User: How can an antibody grip a surface that mixes acidic side chains, which favor water, with exposed valines, alanines and prolines? The target is a subtilisin inhibitor domain-containing protein from Thermomonosporaceae.

Target: MRGLRSATTLAMVAAALSVTAAPAALADSGRLTLGIRWHDTGVTETVTLSCDPVGGTHPDAADACADLAKADGDITRIPPANAVCVAVYEPVTAYASGTWNGRSVYFSKVCTNDACADVATGGNVFHF

Starting Fv: VH: QVQLVQSGAEVKKPGSSVKVSCKASGYSFTRYFLHWVRQAPGQGLEWIGVIYLVRGRAAYNQKFKGRATITADKSTSTAYMELSSLRSEDTAVYYCARQYFGYTDNYGLFDVWGQGTLVTVSS VL: QIQLTQSPSSLSASVGDRVTITCSASSSVKYLYWYQQKPGKAPKAWIYKASNLVSGVPSRFSGSGSGTDYTLTISSLQPEDFATYYCQQIGNSDITFGGGTKVEIK

In silico complex, binder last:
């Protein structure tokens, strides 16, 4: 007597389907979320930035991408701008997270205020 | 065309205040710091202060703290400098000047200036 | 606060002369700039970051220096170069100018 229970193997073939190979094949060099958080109020301003191609909600995305490209995605390597830091104490955290050329990138800096954060990071990446 | 156009000459009495305007055109107003600089007759240049136009934050030369107030109206692309408690030594030409800042355009210099506003404080 | 001392305060020179202007800082400066000013006019940006000519500035101009001591040199003075020259420093919390050097025709 042979059991017909092996006949149920049919279903397993259909399971190999759905390659959800996401359309996330985005060939961009970088994809960042950038933010400024005011310590006293908790208010946060955020933008998105993508590079190569340039995009996102950042108002100066092309200039920000150029700075990041020169620094290979490392915001700490961007020289300060040639400008006076406006010394009004309203502390912020400037932060970034995302990817650059396949690497995870993180940045966080406490600054005297948002203008100082902008100056300290070269005047483009946090100019929003 | 990029320009900064300032308000006209003023004659003031000691102890009064003056407010000078500087209207920007031909460029993105918040992309630049805006500075105020003065020059007394026959003298050199003296920095008064700067405004960060993204959020209207100002900083001042210590000499002018308490007397100078720098403001801006983004809707009209116009900056203002007010100097109070005027004295005869405040007689000068007052300039506004813009400064681009950013890593890839790393000039940092004052590249465009207003025509100047003569303020005369008669004693 | 950083003081900038320019030397000389004025000079007289002839067309074709080599002219050197100095700017000495009371302590080391971060960025040093030069401006040209003609009578009745606003200053013009001339040299940025000690040694880089602003676009359109003639190549007879040069700048050099670091730390506390900086120079502006005109290799062969031309009629349009008669003006007052100011050095400027930009620091974290202040901006100061030198007293100026007036270059006059002899």
């Amino acid at each position: 007597m042979r059991g017909l229970r092996s006949a149920t193997t049919l279903a397993m073939v259909a399971a190999a389907l759905s390659v959800t190979a996401a359309p996330a094949a985005l060939a961009d060099s970088g994809r960042l979320t950038l933010g400024i958080r005011w310590h006293d109020t908790g208010v946060t301003e955020t933008v998105t930035l993508s590079c190569d191609p340039v995009g996102g909600t950042h108002p100066d995305a092309a200039d920000a991408c150029a700075d990041l490209a020169k620094a290979d995605g490392d915001i700490t390597r961007i020289p300060p701008a040639n400008a006076v830091c406006v010394a009004v104490y309203e502390p912020v955290t400037a932060y970034a997270s995302g990817t650059w050329n396949g690497r995870s990138v993180y940045f966080s800096k406490v600054c005297t205020n948002d203008a100082c954060a902008d100056v300290a990071t070269g005047g483009n990446v946090f100019h929003f | 065309q990029v320009q900064l156009v300032q308000s006209g000459a003023e004659v003031k009495k000691p102890g009064s205040s003056v407010k000078v305007s500087c209207k920007a055109s031909g460029y993105s107003f918040t992309r630049y710091f805006l500075h105020w600089v003065r020059q007394a007759p026959g003298q050199g240049l003296e920095w008064i202060g700067v405004i960060y136009l993204v959020r209207g934050r100002a900083a001042y030369n210590q000499k002018f703290k308490g007397r100078a107030t720098i403001t801006a109206d983004k809707s009209t692309s116009t900056a203002y400098m007010e100097l109070s408690s005027l004295r005869s030594e405040d007689t000068a030409v007052y300039y506004c000047a813009r400064q681009y800042f950013g890593y890839t355009d790393n000039y940092g210099l004052f590249d465009v200036w207003g025509q100047g506003t003569l303020v005369t404080v008669s004693s | 606060q950083i003081q900038l001392t320019q030397s000389p305060s004025s000079l007289s020179a002839s067309v074709g002369d080599r002219v050197t202007i100095t700017c000495s800082a009371s302590s080391s400066v971060k960025y040093l700039y030069w401006y040209q000013q003609k009578p009745g006019k606003a200053p013009k940006a001339w040299i940025y970051k000690a040694s880089n000519l602003v676009s359109g500035v003639p190549s007879r101009f040069s700048g050099s220096g670091s730390g506390t001591d900086y120079t502006l040199t005109i290799s062969s003075l031309q009629p349009e170069d008669f003006a007052t020259y100011y050095c400027q420093q930009i620091g974290n919390s202040d901006i100061t100018f030198g007293g100026g050097t007036k270059v006059e025709i002899k």

Advisor: It must replace the water it displaces with suitable partners while fitting the surface's shape. All structures and outcomes here are computed, from predicted complexes scored at the interface, rather than measured. Antibody residues are marked heavy or light and numbered sequentially along each chain; unmarked residues are the target's.

User: What does heavy Y103R do in the first round?

Advisor: Predicted binding is improved, and this design becomes the parent, the basis for further edits. In CDR-H3, tyrosine rests against P79 and G122, with a backbone hydrogen bond to G122, whereas arginine only grazes G122. These contacts do not explain the gain.

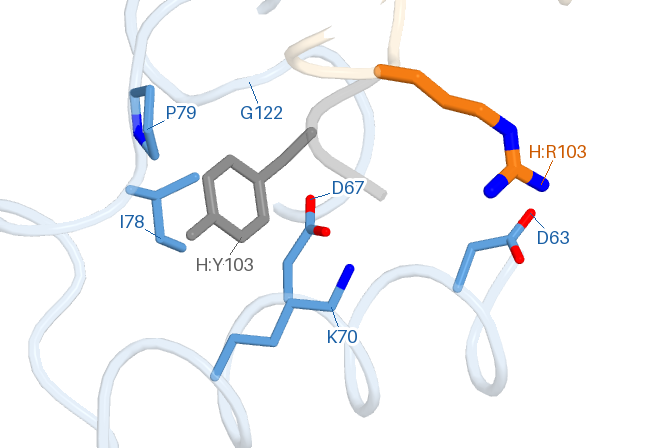
Heavy Y103R, with the old side chain gray, the new one orange, and target residues including D67, P79 and G122 blue. The close-ups each come from a single predicted structure, whose polar contacts are dashed; only those that persist from model to model count as bonds in the text.

User: What about heavy R31K/Y107G?

Advisor: The pair is expected to help and is carried forward. In CDR-H1, lysine gives up arginine's contacts with G123 and H127, keeps the D60 salt bridge and N124 hydrogen bond, and adds a bridge to D63. Heavy 107, in CDR-H3, only brushes the target before and after. Pairing with another carboxylate may be the benefit, but neither edit is tested alone.

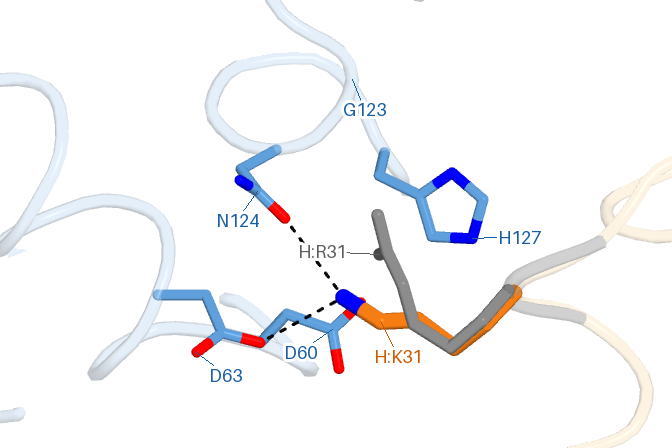
Heavy R31K beside target D60, D63, N124 and H127.

User: And heavy F101L/light I90A?

Advisor: The modelled interaction gets much stronger, making this the parent. Phenylalanine in CDR-H3 touches A83, V119, G123 and H127; leucine retains only H127. In CDR-L3, alanine meets V84 as isoleucine does, and light Y31 now joins it. Smaller side chains may let the surfaces settle together, though the credit cannot be divided.

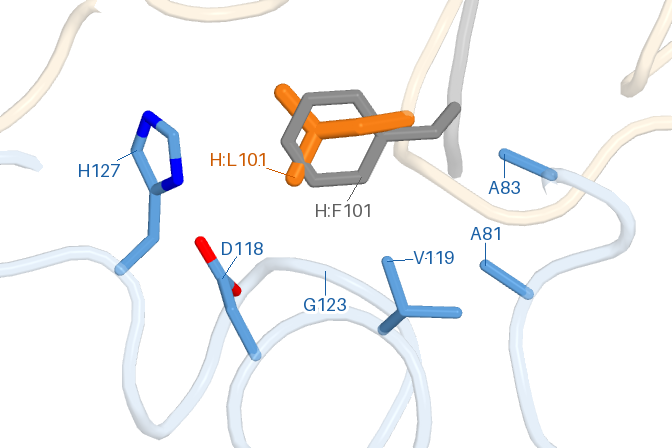
Heavy F101L among target A83, V119, G123 and H127.

User: How does heavy Y100F fare?

Advisor: Predicted binding is essentially unchanged, so the parent stays. Either ring at this CDR-H3 position only skims A83, suggesting that the hydroxyl contributes little. Elsewhere, light Y31 trades its V84 contact for a hydrogen bond to N82.

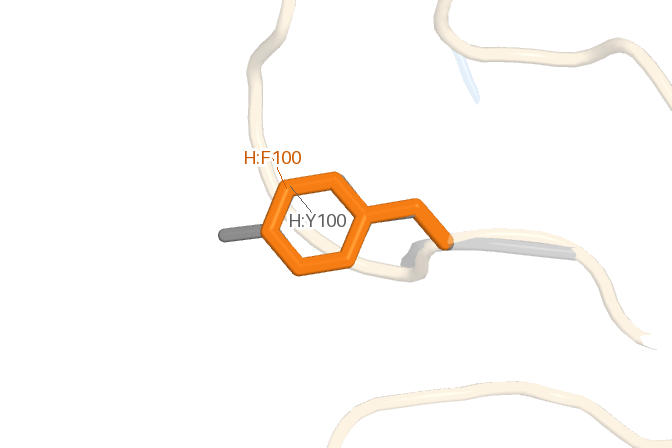
Heavy Y100F, with no target residue near enough to draw.

User: What happens with heavy R57Y?

Advisor: It is expected to hurt and is dropped. This CDR-H2 arginine forms salt bridges with E90 and D114. Tyrosine instead hydrogen-bonds to W38 and lies against N113 and D114, which apparently cannot replace a positive charge between carboxylates.

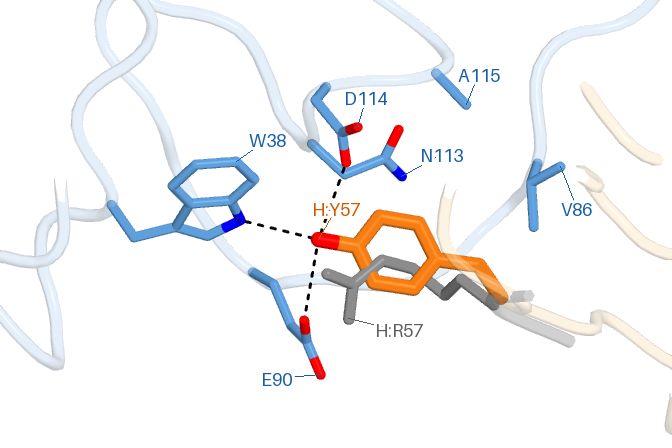
Heavy R57Y near target W38, E90, N113 and D114.

User: And heavy R55K/L101Y?

Advisor: That design is far inferior to the parent by the score. In CDR-H2, lysine keeps arginine's hydrogen bond to the F128 backbone, but leaves W38 and pairs with E45 instead of D114. Tyrosine adds hydrogen bonds to D118 and H127 and touches V119, while heavy F33 and heavy Q99 lose A83, and light A90 loses V84. Either the redirected charge or the bulkier ring could be responsible.

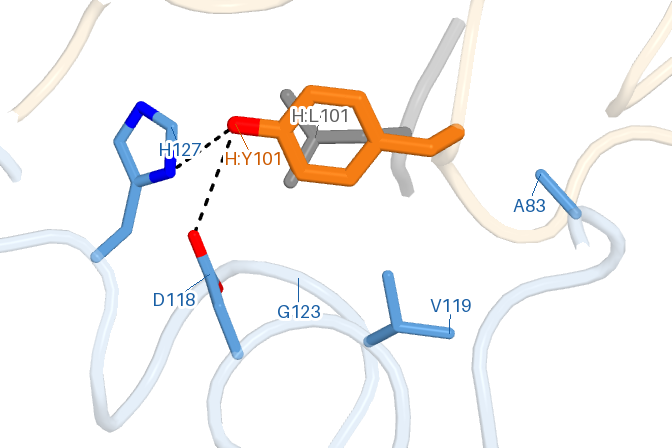
Heavy L101Y with target A83, D118, V119 and H127.

User: What if the combination is heavy K31R/L101Y?

Advisor: Predicted binding is reduced, and the parent stands. Arginine regains G123 and H127 but forfeits the D63 salt bridge. Tyrosine again bonds to D118 and H127, the same A83 contacts disappear, and heavy R57 loses E90. The recurrence suggests that the ring disturbs its neighbors, although neither round isolates it.

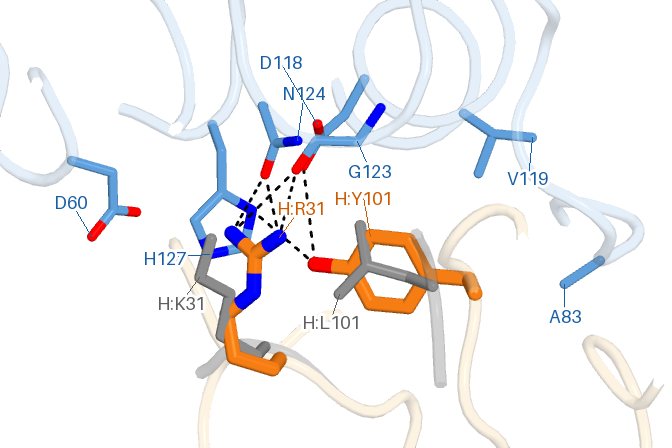
Heavy K31R/L101Y alongside target D60, D118, N124 and H127.

User: What comes of heavy R55T/G102E?

Advisor: The pair is expected to hurt greatly and is discarded. The antibody cannot be placed reliably, so its new contacts are unknown. Threonine lacks the reach and charge that arginine uses at W38, D114 and F128. Glutamate adds bulk and negative charge where the CDR-H3 glycine sits near A81, N82, G122 and G123. Either might spoil the fit.

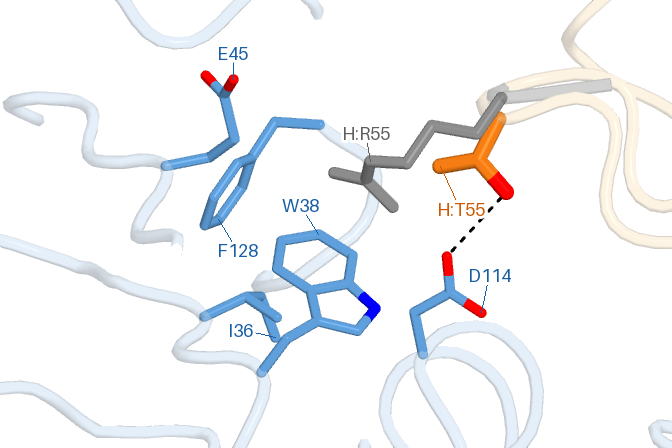
Heavy R55T with target W38, E45, D114 and F128.

User: How about heavy V54S/D105H?

Advisor: The modelled interaction gets weaker, so neither edit is kept. The CDR-H2 valine nestles against H127 and F128, which the smaller, polar serine scarcely reaches. Heavy 105, in CDR-H3, stays marginal to N82. Lost nonpolar contact is a plausible cause, but the edits come together, and heavy Q99 also loses A83.

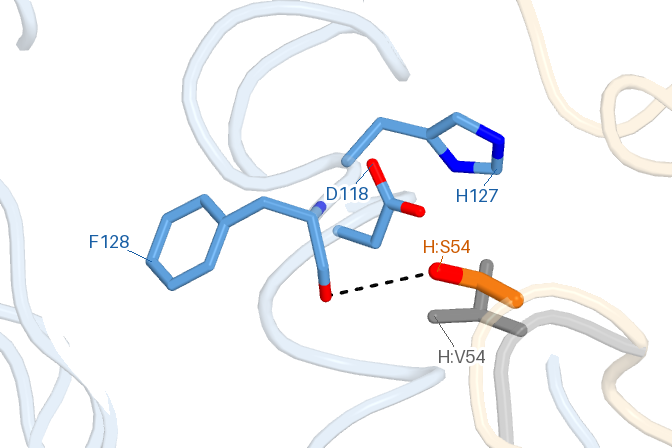
Heavy V54S beside target D118, H127 and F128.

User: What does heavy R57K do?

Advisor: It is about level with the parent by the score, so arginine stays. Lysine preserves the salt bridges to E90 and D114. Set beside the tyrosine result, this suggests that a positive charge on a long side chain matters more than arginine's particular shape.

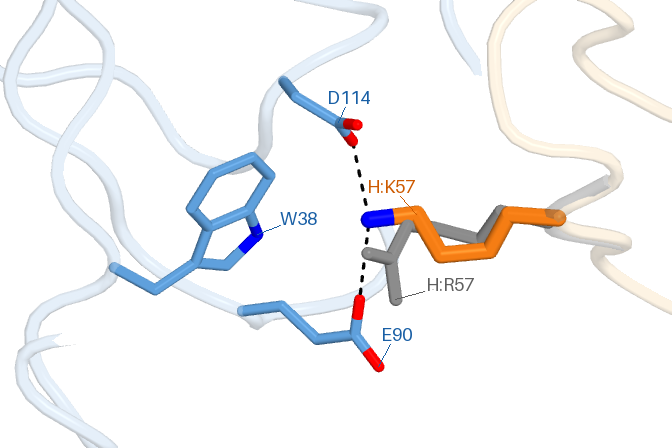
Heavy R57K near target W38, E90 and D114.

User: And heavy R103H?

Advisor: Predicted binding is about the same, and the edit is not adopted. In the current parent, arginine lies against P79 and A81, close to the like-charged K70. Histidine keeps P79, loses A81, avoids that charge pairing and makes a backbone hydrogen bond with G122. These changes may offset one another.

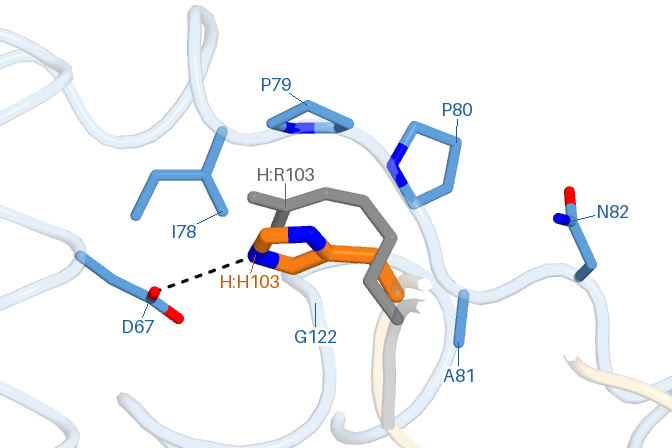
Heavy R103H among target P79, A81 and G122.

User: What follows from heavy Y52H/R57Q?

Advisor: The modelled interaction gets much weaker than the parent's. In CDR-H2, histidine keeps tyrosine's A115 contact and D118 hydrogen bond, but no longer presses against D114 and D118. Glutamine turns the E90 and D114 salt bridges into hydrogen bonds. Heavy W47 also loses V86, and light Y31 loses V84. Both the smaller ring and the missing charge may contribute.

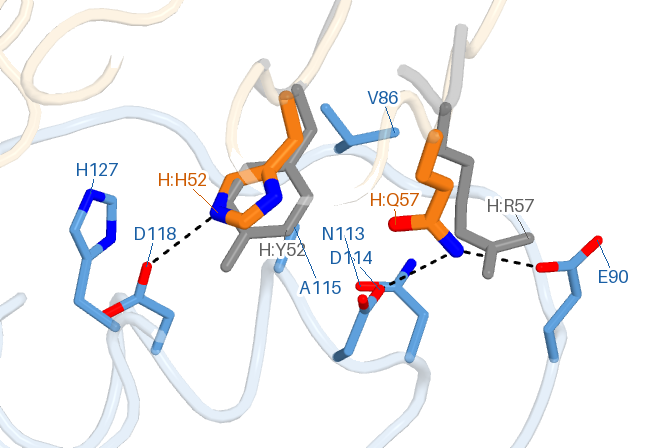
Heavy Y52H/R57Q facing target E90, D114, A115 and D118.

User: How does heavy L101V/R103K compare?

Advisor: It is expected to make little difference, so the parent remains. Valine touches H127 as leucine does. Lysine keeps P79 and A81 and gains a salt bridge with D67, without evident net benefit for the pair.

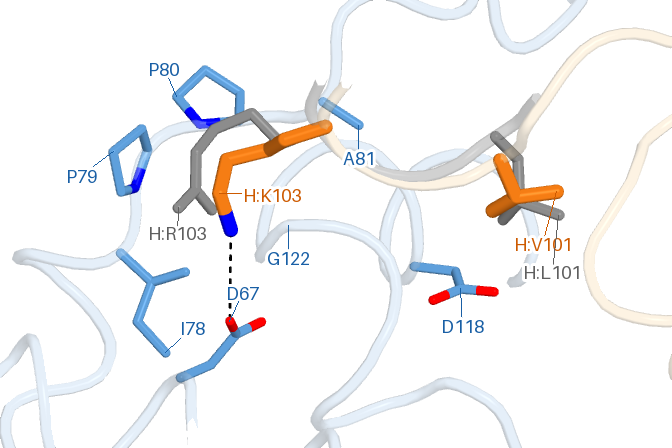
Heavy L101V/R103K with target D67, P79, A81 and D118.

User: And heavy R57H/L101R?

Advisor: Predicted binding is sharply reduced, and the pair is rejected. Histidine, shorter and mostly neutral, replaces the E90 and D114 salt bridges with a hydrogen bond to D114. Arginine at heavy 101 adds a D118 salt bridge and hydrogen bonds to G123 and H127. Those gains may be outweighed by the loss at heavy 57, or the longer side chain may itself be costly.

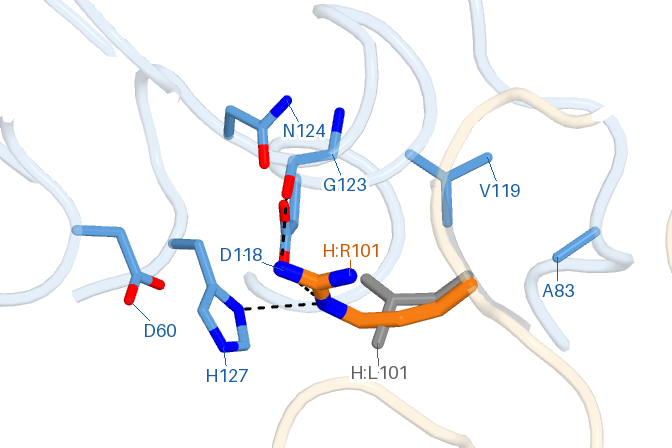
Heavy L101R near target D118, G123 and H127.

User: Which design comes out best overall?

Advisor: The parent from round three, carrying heavy R31K/F101L/Y103R/Y107G and light I90A. It is far superior to the start by the score, and its interface is predicted with confidence.

Final Fv: VH: QVQLVQSGAEVKKPGSSVKVSCKASGYSFTKYFLHWVRQAPGQGLEWIGVIYLVRGRAAYNQKFKGRATITADKSTSTAYMELSSLRSEDTAVYYCARQYLGRTDNGGLFDVWGQGTLVTVSS VL: QIQLTQSPSSLSASVGDRVTITCSASSSVKYLYWYQQKPGKAPKAWIYKASNLVSGVPSRFSGSGSGTDYTLTISSLQPEDFATYYCQQAGNSDITFGGGTKVEIK

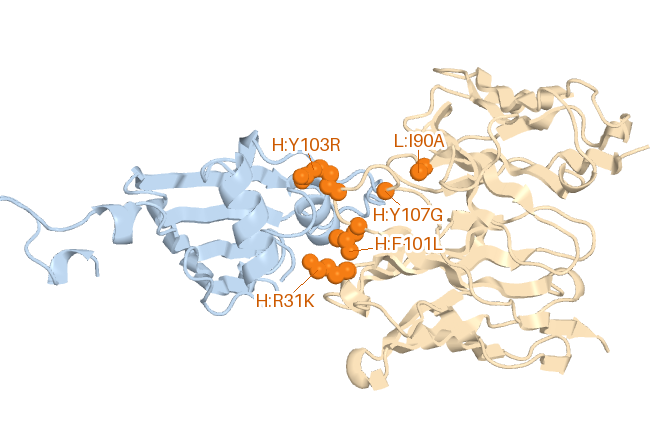
The whole final complex, with the target pale blue, the antibody pale orange, and side chains that differ from the start as orange spheres.

User: What does this target want from a binder?

Advisor: The predictions favor positive charges that reach its acidic groups: arginine or lysine at heavy 57 for E90 and D114 and, judging from paired edits, lysine at heavy 31 for D60 and D63 and arginine at heavy 55 for D114 and the W38 ring.

Around those charges, again on paired evidence, they favor tyrosine at heavy 52 against the helix bearing D118, valine at heavy 54 against H127 and F128, leucine or valine at heavy 101 against H127, and a small alanine at light 90 against V84. Heavy 100 accepts tyrosine or phenylalanine, and heavy 103 accepts arginine, histidine or lysine.

They disfavor removing the charge at heavy 57 and, less certainly, shrinking the CDR-H2 side chains at heavy 52, 54 and 55 or enlarging heavy 101. Extra contacts do not by themselves improve predicted binding.